The target was a bacterial OmpA-like domain-containing protein with this sequence: MVPARRPRGGVYELEIVDEAGLDLSVEFDADALLAALTKDGRVALYGILFDVDRATRQPGSGEVLDTIASIMSAQPGLRLEVQGHTDSTGTAERNRTLSQERAAAVVSVLQLYGVDASRLEARGFGPDQPIGDNSTENGRQRNRRVELVRLP

The starting design was a 67-residue minibinder: SPRPVFDPELLAGFTPKQKLRIARRSRAAQRKRLLSDPRYSPEQQRRMAAEYVRQANEFIDAVEAAQ

Folding the sequences together gives this model.
């Protein structure tokens, strides 16, 4: 039978981030994402990694982006900064560029969905804002993320 | 020199399934928006919406043909 860590649903889906996307992709619901933006002014999305491991597929990103656009359509005053973040692997300069490109790609898709450009900003932080321990693979996976931050 | 609406380099990181989802949703949303843009006459609105739809369909066809 599957190891104990795998049967626990959401945590299991997180640990195969390259394919399944974030917790949001397991029991994704727009209410959870909106609640985090409302309560904390920000939310981290761990499954939007465009050029990660080529050995796996990345099925969840489109659904998350659909949901972000729907939330913004329902909340016309909402403005978001899309922030790209990496782990510490490689050079910081390259990672800042890569994270900026990823943030810009997310913004471009939201604009393709009809979100006005004045409501969106993109910033890449590379490895400069870690939330996990870069000495472990689990920590690096947590650092490889996109954050949505509400703007005033 | 204007870039295409569905720039292949911008979307290169997405899977074919994601690209189709993006283009189809974009096609519907932008057609609706362009047809009601008060900055343009009804004839201009129809022309801009038709061009957007044409570019979305061309991209969708290209993605489907590559599968």
């Amino acid at each position: 039978m599957v190891p104990a860590r795998r049967p626990r649903g959401g945590v299991y889906e997180l640990e195969i981030v390259d394919e399944a996307g974030l917790d949001l992709s397991v029991e994704f619901d727009a209410d959870a994402l909106l609640a985090a933006l409302t309560k904390d002014g920000r939310v981290a999305l761990y499954g939007i990694l465009f050029d990660v491991d080529r050995a796996t597929r990345q099925p969840g990103s489109g659904e998350v982006l659909d949901t972000i656009a729907s939330i913004m359509s329902a909340q016309p005053g909402l403005r978001l900064e899309v922030q790209g973040h990496t782990d510490s692997t490689g050079t910081a300069e390259r990672n800042r560029t890569l994270s900026q490109e990823r943030a810009a790609a997310v913004v471009s898709v939201l604009q393709l969905y009809g979100v006005d450009a004045s409501r969106l900003e993109a910033r890449g932080f590379g490895p400069d804002q870690p939330i996990g321990d870069n000495s472990t693979e689990n920590g690096r996976q947590r650092n490889r993320r996109v954050e949505l931050v509400r703007l005033p | 020199s204007p870039r295409p609406v569905f720039d292949p380099e911008l979307l290169a990181g997405f899977t074919p399934k994601q690209k189709l989802r993006i283009a189809r949703r974009s096609r519907a949303a932008q057609r609706k928006r362009l047809l009601s843009d008060p900055r343009y006459s009804p004839e201009q609105q129809r022309r801009m919406a038709a061009e957007y739809v044409r570019q979305a369909n061309e991209f969708i066809d290209a993605v489907e043909a590559a599968q």

The site combined hydrophobic target residues, including F50, V109, L112 and Y113, with a polar stretch around G62, E63 and D66. From a binder loop, F6 rested on target L112, L10 on target S108, and F14 on target F50 and V109. In the binder's first helix, I22 met target V109 and Y113, R21 and R25 engaged target D66, and S26 and Q30 hydrogen-bonded to the target backbone.

All structures and effects on binding below came from a prediction model, so they are presumably sensible estimates, but none was measured. Each step mutated the best binder so far, called the baseline.

## Step 1: Q18->W and A29->I

Both mutations lay in the first helix, where Q18 had grazed target residues Q58 to S61 and A29 had grazed target Y113. Together they were predicted to be advantageous and became the baseline. The binder shifted, with W18 against target S61 and G62 and I29 against target Y113, while binder R21 eased off target G62. The larger hydrophobic side chains probably buried more surface, though neither could be credited alone.

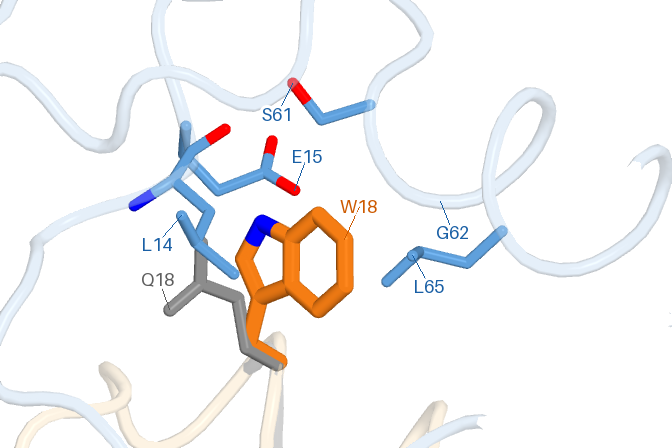
Q18->W near target S61, G62 and L65, with the old binder laid onto the new pose, the old side chain gray, the new one orange and target residues blue. Only one of the repeated predictions is pictured each time, with dashes for its possible hydrogen bonds; a bond that most other predictions lack is treated as absent in the text.

## Step 2: G13->S and R21->E

Loop residue G13 had no steady partner, and helix residue R21 only brushed target G62. This pair was predicted to be advantageous and was carried forward. In an altered pose, S13 met target F50, E21 lightly touched target G60, G62, E63 and Y113, and binder L10 loosened from target S108. The added contact or a less flexible loop may have helped, but the charge reversal could also have contributed.

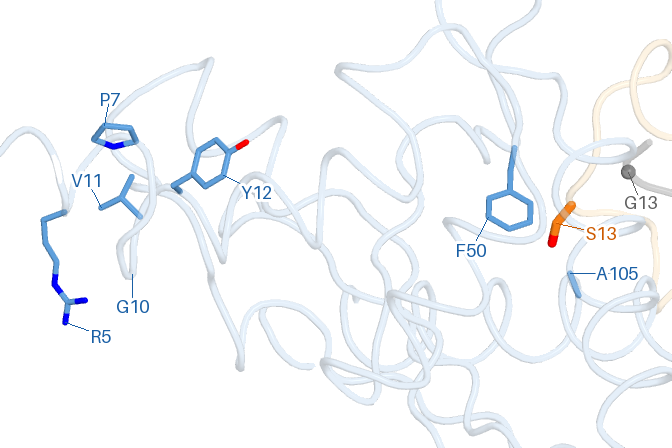
G13->S, with target residues including Y12, F50 and A105.

## Step 3: E21->D

This mutation shortened an acidic helix residue that had skimmed target G60, G62, E63 and Y113. It was predicted to be tolerated, without gain, so E21 stayed. D21 hydrogen-bonded to the backbone of target G62, while binder L10 and I22 gained contact with target S108 and Y113, respectively. Aspartate's poorer fit to a helix may have offset these additions.

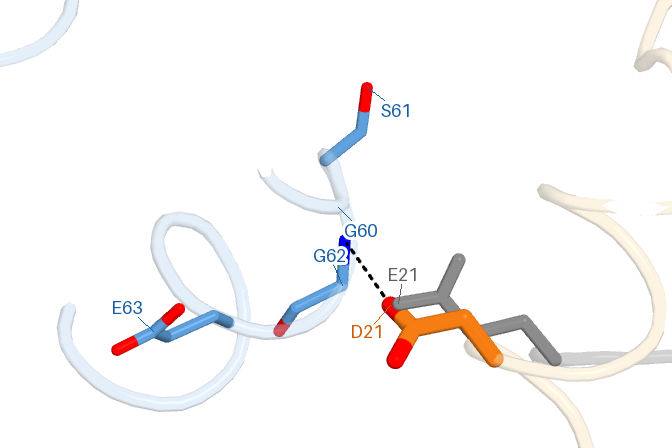
E21->D beside target G60, S61, G62 and E63.

## Step 4: I29->Y and R33->F

In the first helix, I29 had rested on target Y113 and R33 on target G114. The aromatic replacements were predicted to be severely damaging and were dropped. Y29 touched target D66, A69 and Y113 and hydrogen-bonded to S70, while F33 met target S73. The binder moved, bringing its L10 onto the target and taking its W18 off target S61. The rings may have forced a less favorable fit despite the added contacts.

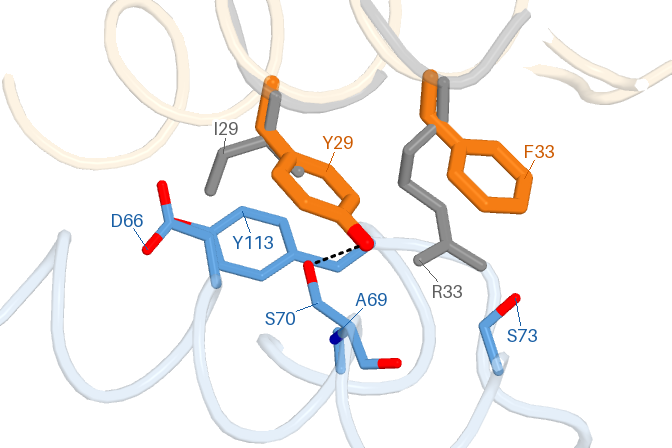
I29->Y and R33->F near target D66, A69, S70, S73 and Y113, with the old binder laid onto the new pose.

## Step 5: Q30->H and R33->K

Helix residue Q30 had hydrogen-bonded to the backbone of target L112, and R33 had leaned on target G114. The pair was predicted to be damaging, and the baseline stood. H30 bonded to the target backbone at Q111 and L112, and K33 at G114. In the changed pose, binder I22 reached target L112 and Y113, but binder S26 left Y113. These exchanges did not clearly explain the loss.

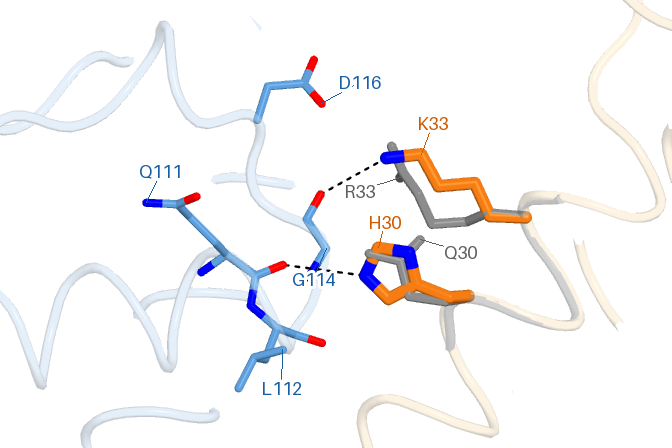
Q30->H and R33->K near target Q111, L112, G114 and D116, with the old binder laid onto the new pose.

## Step 6: L10->M

Loop residue L10 had only glancing contact with target A105 and S108. Methionine was predicted to be tolerated but no better, so leucine remained. M10 settled against target S108, and one sizeable hydrophobic side chain apparently stood in for another.

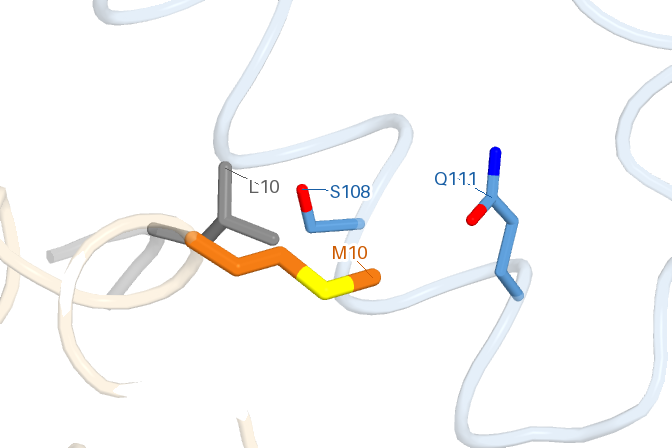
L10->M beside target S108 and Q111.

## Step 7: F6->M and R25->T

F6, in the loop, had lain against target L112. R25, in the helix, had touched target G62 and Y113 and formed a salt bridge with D66. Changing both was predicted to be damaging, and neither mutation was kept. M6 only grazed target L112, and T25 retained just target Y113, although a shift brought binder L10 onto target S108 and L112. Losing the aromatic contact, the charge pair or both could have been responsible.

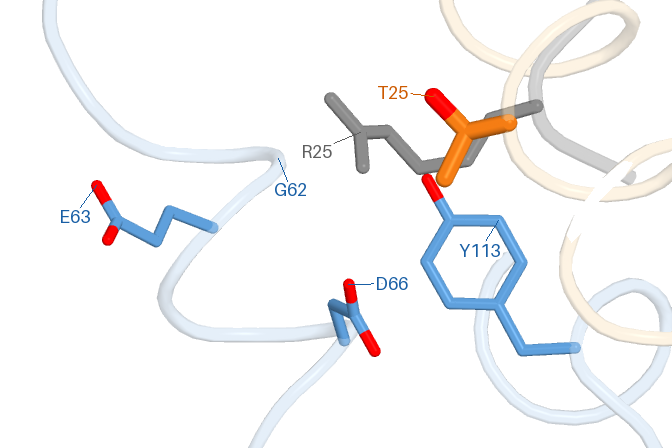
R25->T near target G62, E63, D66 and Y113.

## Step 8: R25->D

Here the helix arginine that touched target G62 and Y113 and paired with D66 was mutated alone. The charge reversal was predicted to be damaging and was discarded. D25 gave up those partners for a salt bridge with target R57. As the binder moved, its L10 gained contacts and its W18 left target S61. A short acidic side chain probably suited the area around target E63 and D66 less well than a long basic one.

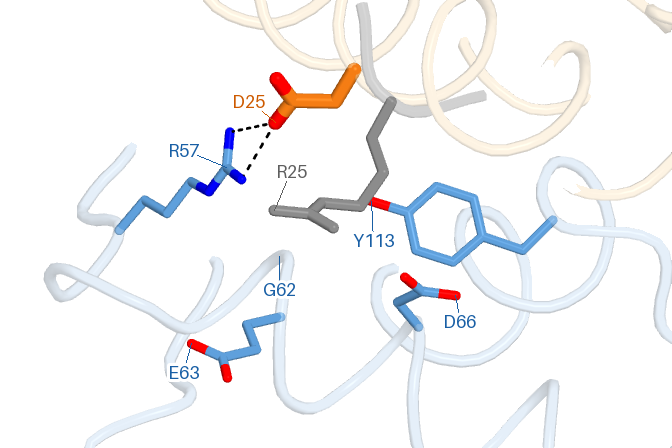
R25->D near target R57, G62, E63, D66 and Y113.

## Step 9: V5->T

V5, early in the loop, had just brushed target L112. Threonine, similar in shape but polar, was predicted to be advantageous and joined the baseline. T5 itself had no steady target contact. The binder resettled with its L10 against target S108, Q111 and L112 and its W18 away from target S61. The benefit was probably indirect, perhaps through loop placement, although similar L10 contacts had also appeared in damaging steps.

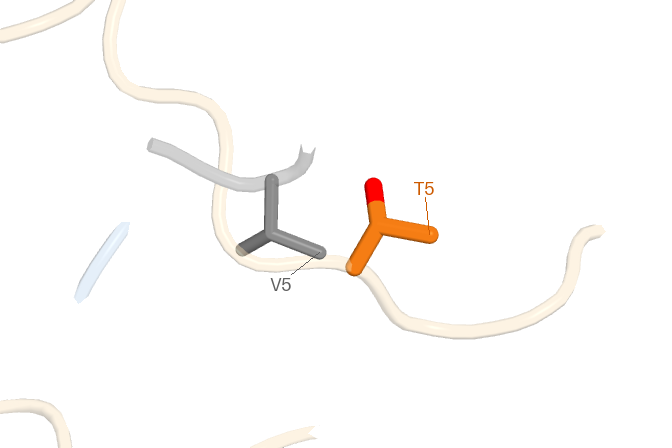
V5->T, with the old binder laid onto the new pose and no target residue close enough to draw.

## Step 10: L10->A

Loop residue L10 now nestled against target S108, Q111 and L112. Trimming it to alanine was predicted to be damaging, so leucine was retained. A10 reached only target L112, while binder R33 gained contact with target G114. Given the earlier tolerance of methionine, this position seemed to need enough hydrophobic bulk to lie along the target helix.

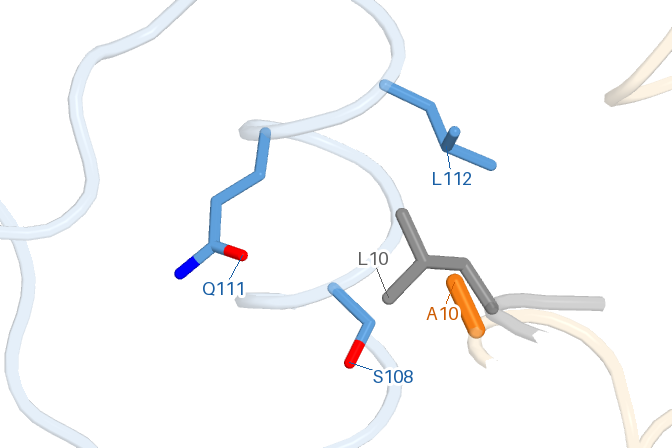
L10->A beside target S108, Q111 and L112.

## Step 11: T15->S

T15 had touched target A55 from the binder's loop. Removing its methyl group was predicted to be tolerated, a neutral change that left the baseline in place. S15 had no lasting partner, suggesting that the contact with target A55 contributed little.

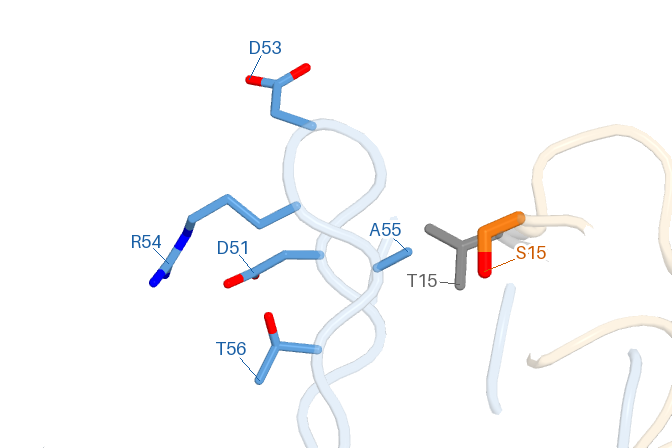
T15->S near target D51, D53, R54, A55 and T56.

## Step 12: D7->I

Loop residue D7 had made marginal contact with target L112. Isoleucine was predicted to be tolerated, with essentially no change, and was not adopted. I7 likewise only skimmed target L112, while binder E21 gained a salt bridge with target R57. Position 7 was probably too peripheral for added hydrophobicity to matter.

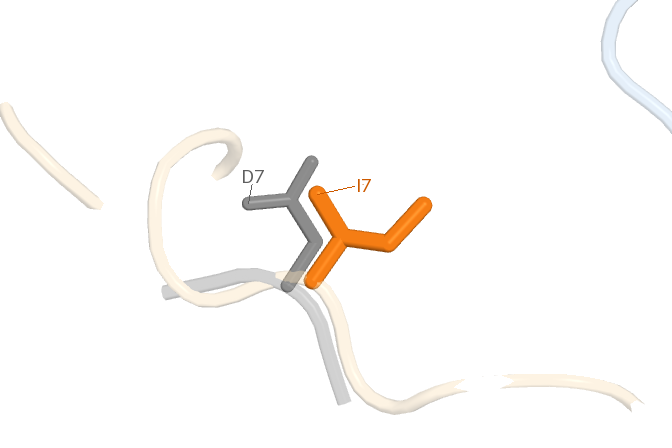
D7->I, with no target residue close enough to draw.

## Step 13: S26->I

Helix residue S26 had sat against target L112 and Y113, hydrogen-bonding to the L112 backbone. The mutation was predicted to be strongly damaging, and serine stayed. I26 still touched target L112 but lost the hydrogen bond and the Y113 contact. The binder was displaced: its F6 and L10 left target L112, and its loop found new contacts at target I48, F50 and V109. A bulky, branched side chain without a hydroxyl probably could not fit this close approach to the backbone.

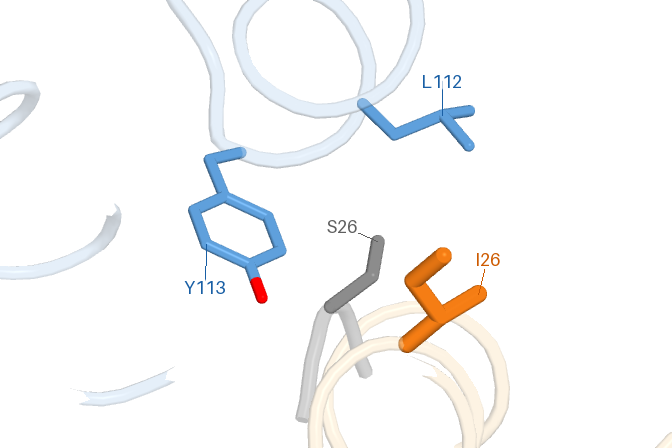
S26->I beside target L112 and Y113.

## Step 14: D7->I and R25->T

Loop residue D7 had grazed target L112, while helix residue R25 had lain along target G62 and Y113 and paired with D66. The combination was predicted to be highly damaging and was set aside. I7 remained marginal, and T25 kept target G62 and Y113 but lacked the salt bridge. Because D7->I alone had been tolerated on this baseline, the lost charge pair was the likeliest cause.

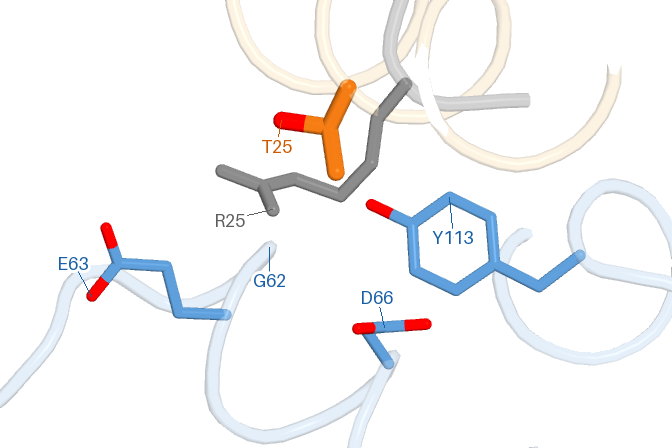
R25->T beside target G62, E63, D66 and Y113.

## Step 15: R25->G and I29->Y

R25 had contacted target G62 and Y113 and formed its salt bridge with D66. One helical turn along, I29 had rested on target D66 and Y113. Mutating both was predicted to be severely damaging, leaving the baseline unchanged. G25 had no steady contact, while Y29 kept isoleucine's partners and hydrogen-bonded to target S70. A shift also brought binder Q30 onto target Y113. The missing salt bridge, a helix loosened by glycine and the bulk of tyrosine were all plausible causes.

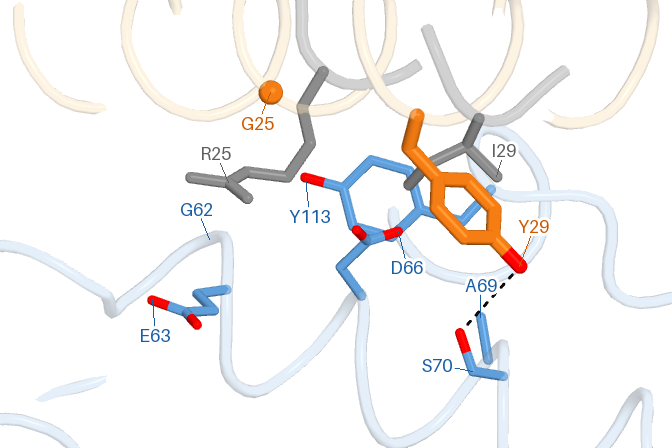
R25->G and I29->Y near target G62, E63, D66, A69, S70 and Y113.

## Step 16: R25->Y and Q30->V

In the helix, R25 had paired with target D66 and touched G62 and Y113, and Q30 had bonded to the backbone of target L112. These replacements were predicted to be very damaging and were not kept. Y25 touched target G62 and Y113, and V30 touched Y113, but both polar links were gone. The binder moved, its F14 leaving target F50 and its S26 losing the backbone hydrogen bond. New contacts from binder P2 to target D116 and from binder R33 to target D66, the latter a salt bridge, apparently could not compensate.

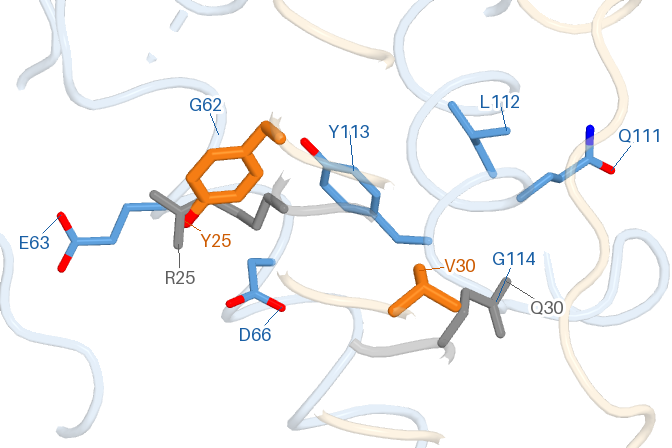
R25->Y and Q30->V, with target residues including G62, D66, L112 and Y113.

## The final design

The best design was the baseline from step 9, carrying V5->T, G13->S, Q18->W, R21->E and A29->I. It was predicted to be far better than the start, and its interface was modelled with confidence.

Its sequence was: SPRPTFDPELLASFTPKWKLEIARRSRAIQRKRLLSDPRYSPEQQRRMAAEYVRQANEFIDAVEAAQ

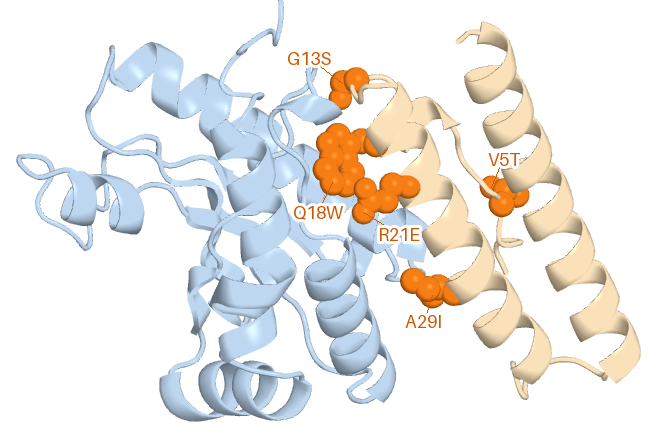
The final complex, with the target pale blue, the binder pale orange and side chains that differ from the start as orange spheres.

## What the predictions favored

The predictions favored hydrophobic cover for the target's nonpolar patch. Binder F6, L10 and L11 gathered around target L112, F14 lay against target F50, A105 and V109, and I22 met target V109. Binder position 10 did best with a sizeable side chain such as leucine. Binder W18, which ended against target Q58, and I29, against target D66 and Y113, were favored as a pair, as were binder S13 and E21. Binder T5 helped without a steady contact of its own.

They also favored specific polar groups on the binder: a long, positive side chain at 25 to pair with target D66, and a small hydrogen-bond donor at 26 for the backbone of target L112. Binder Q30 and Y52 bonded to that same backbone, though Q30 was never mutated alone and Y52 was untested.

The changes to avoid in the binder were replacing R25, putting bulk at 26 and trimming L10. Tyrosine at 29 and replacements of F6, Q30 or R33 were suspect, but appeared only in pairs. Extra contacts alone were no guarantee of better predicted binding, especially when they came at the expense of the salt bridge from R25 or the hydrogen bond from S26.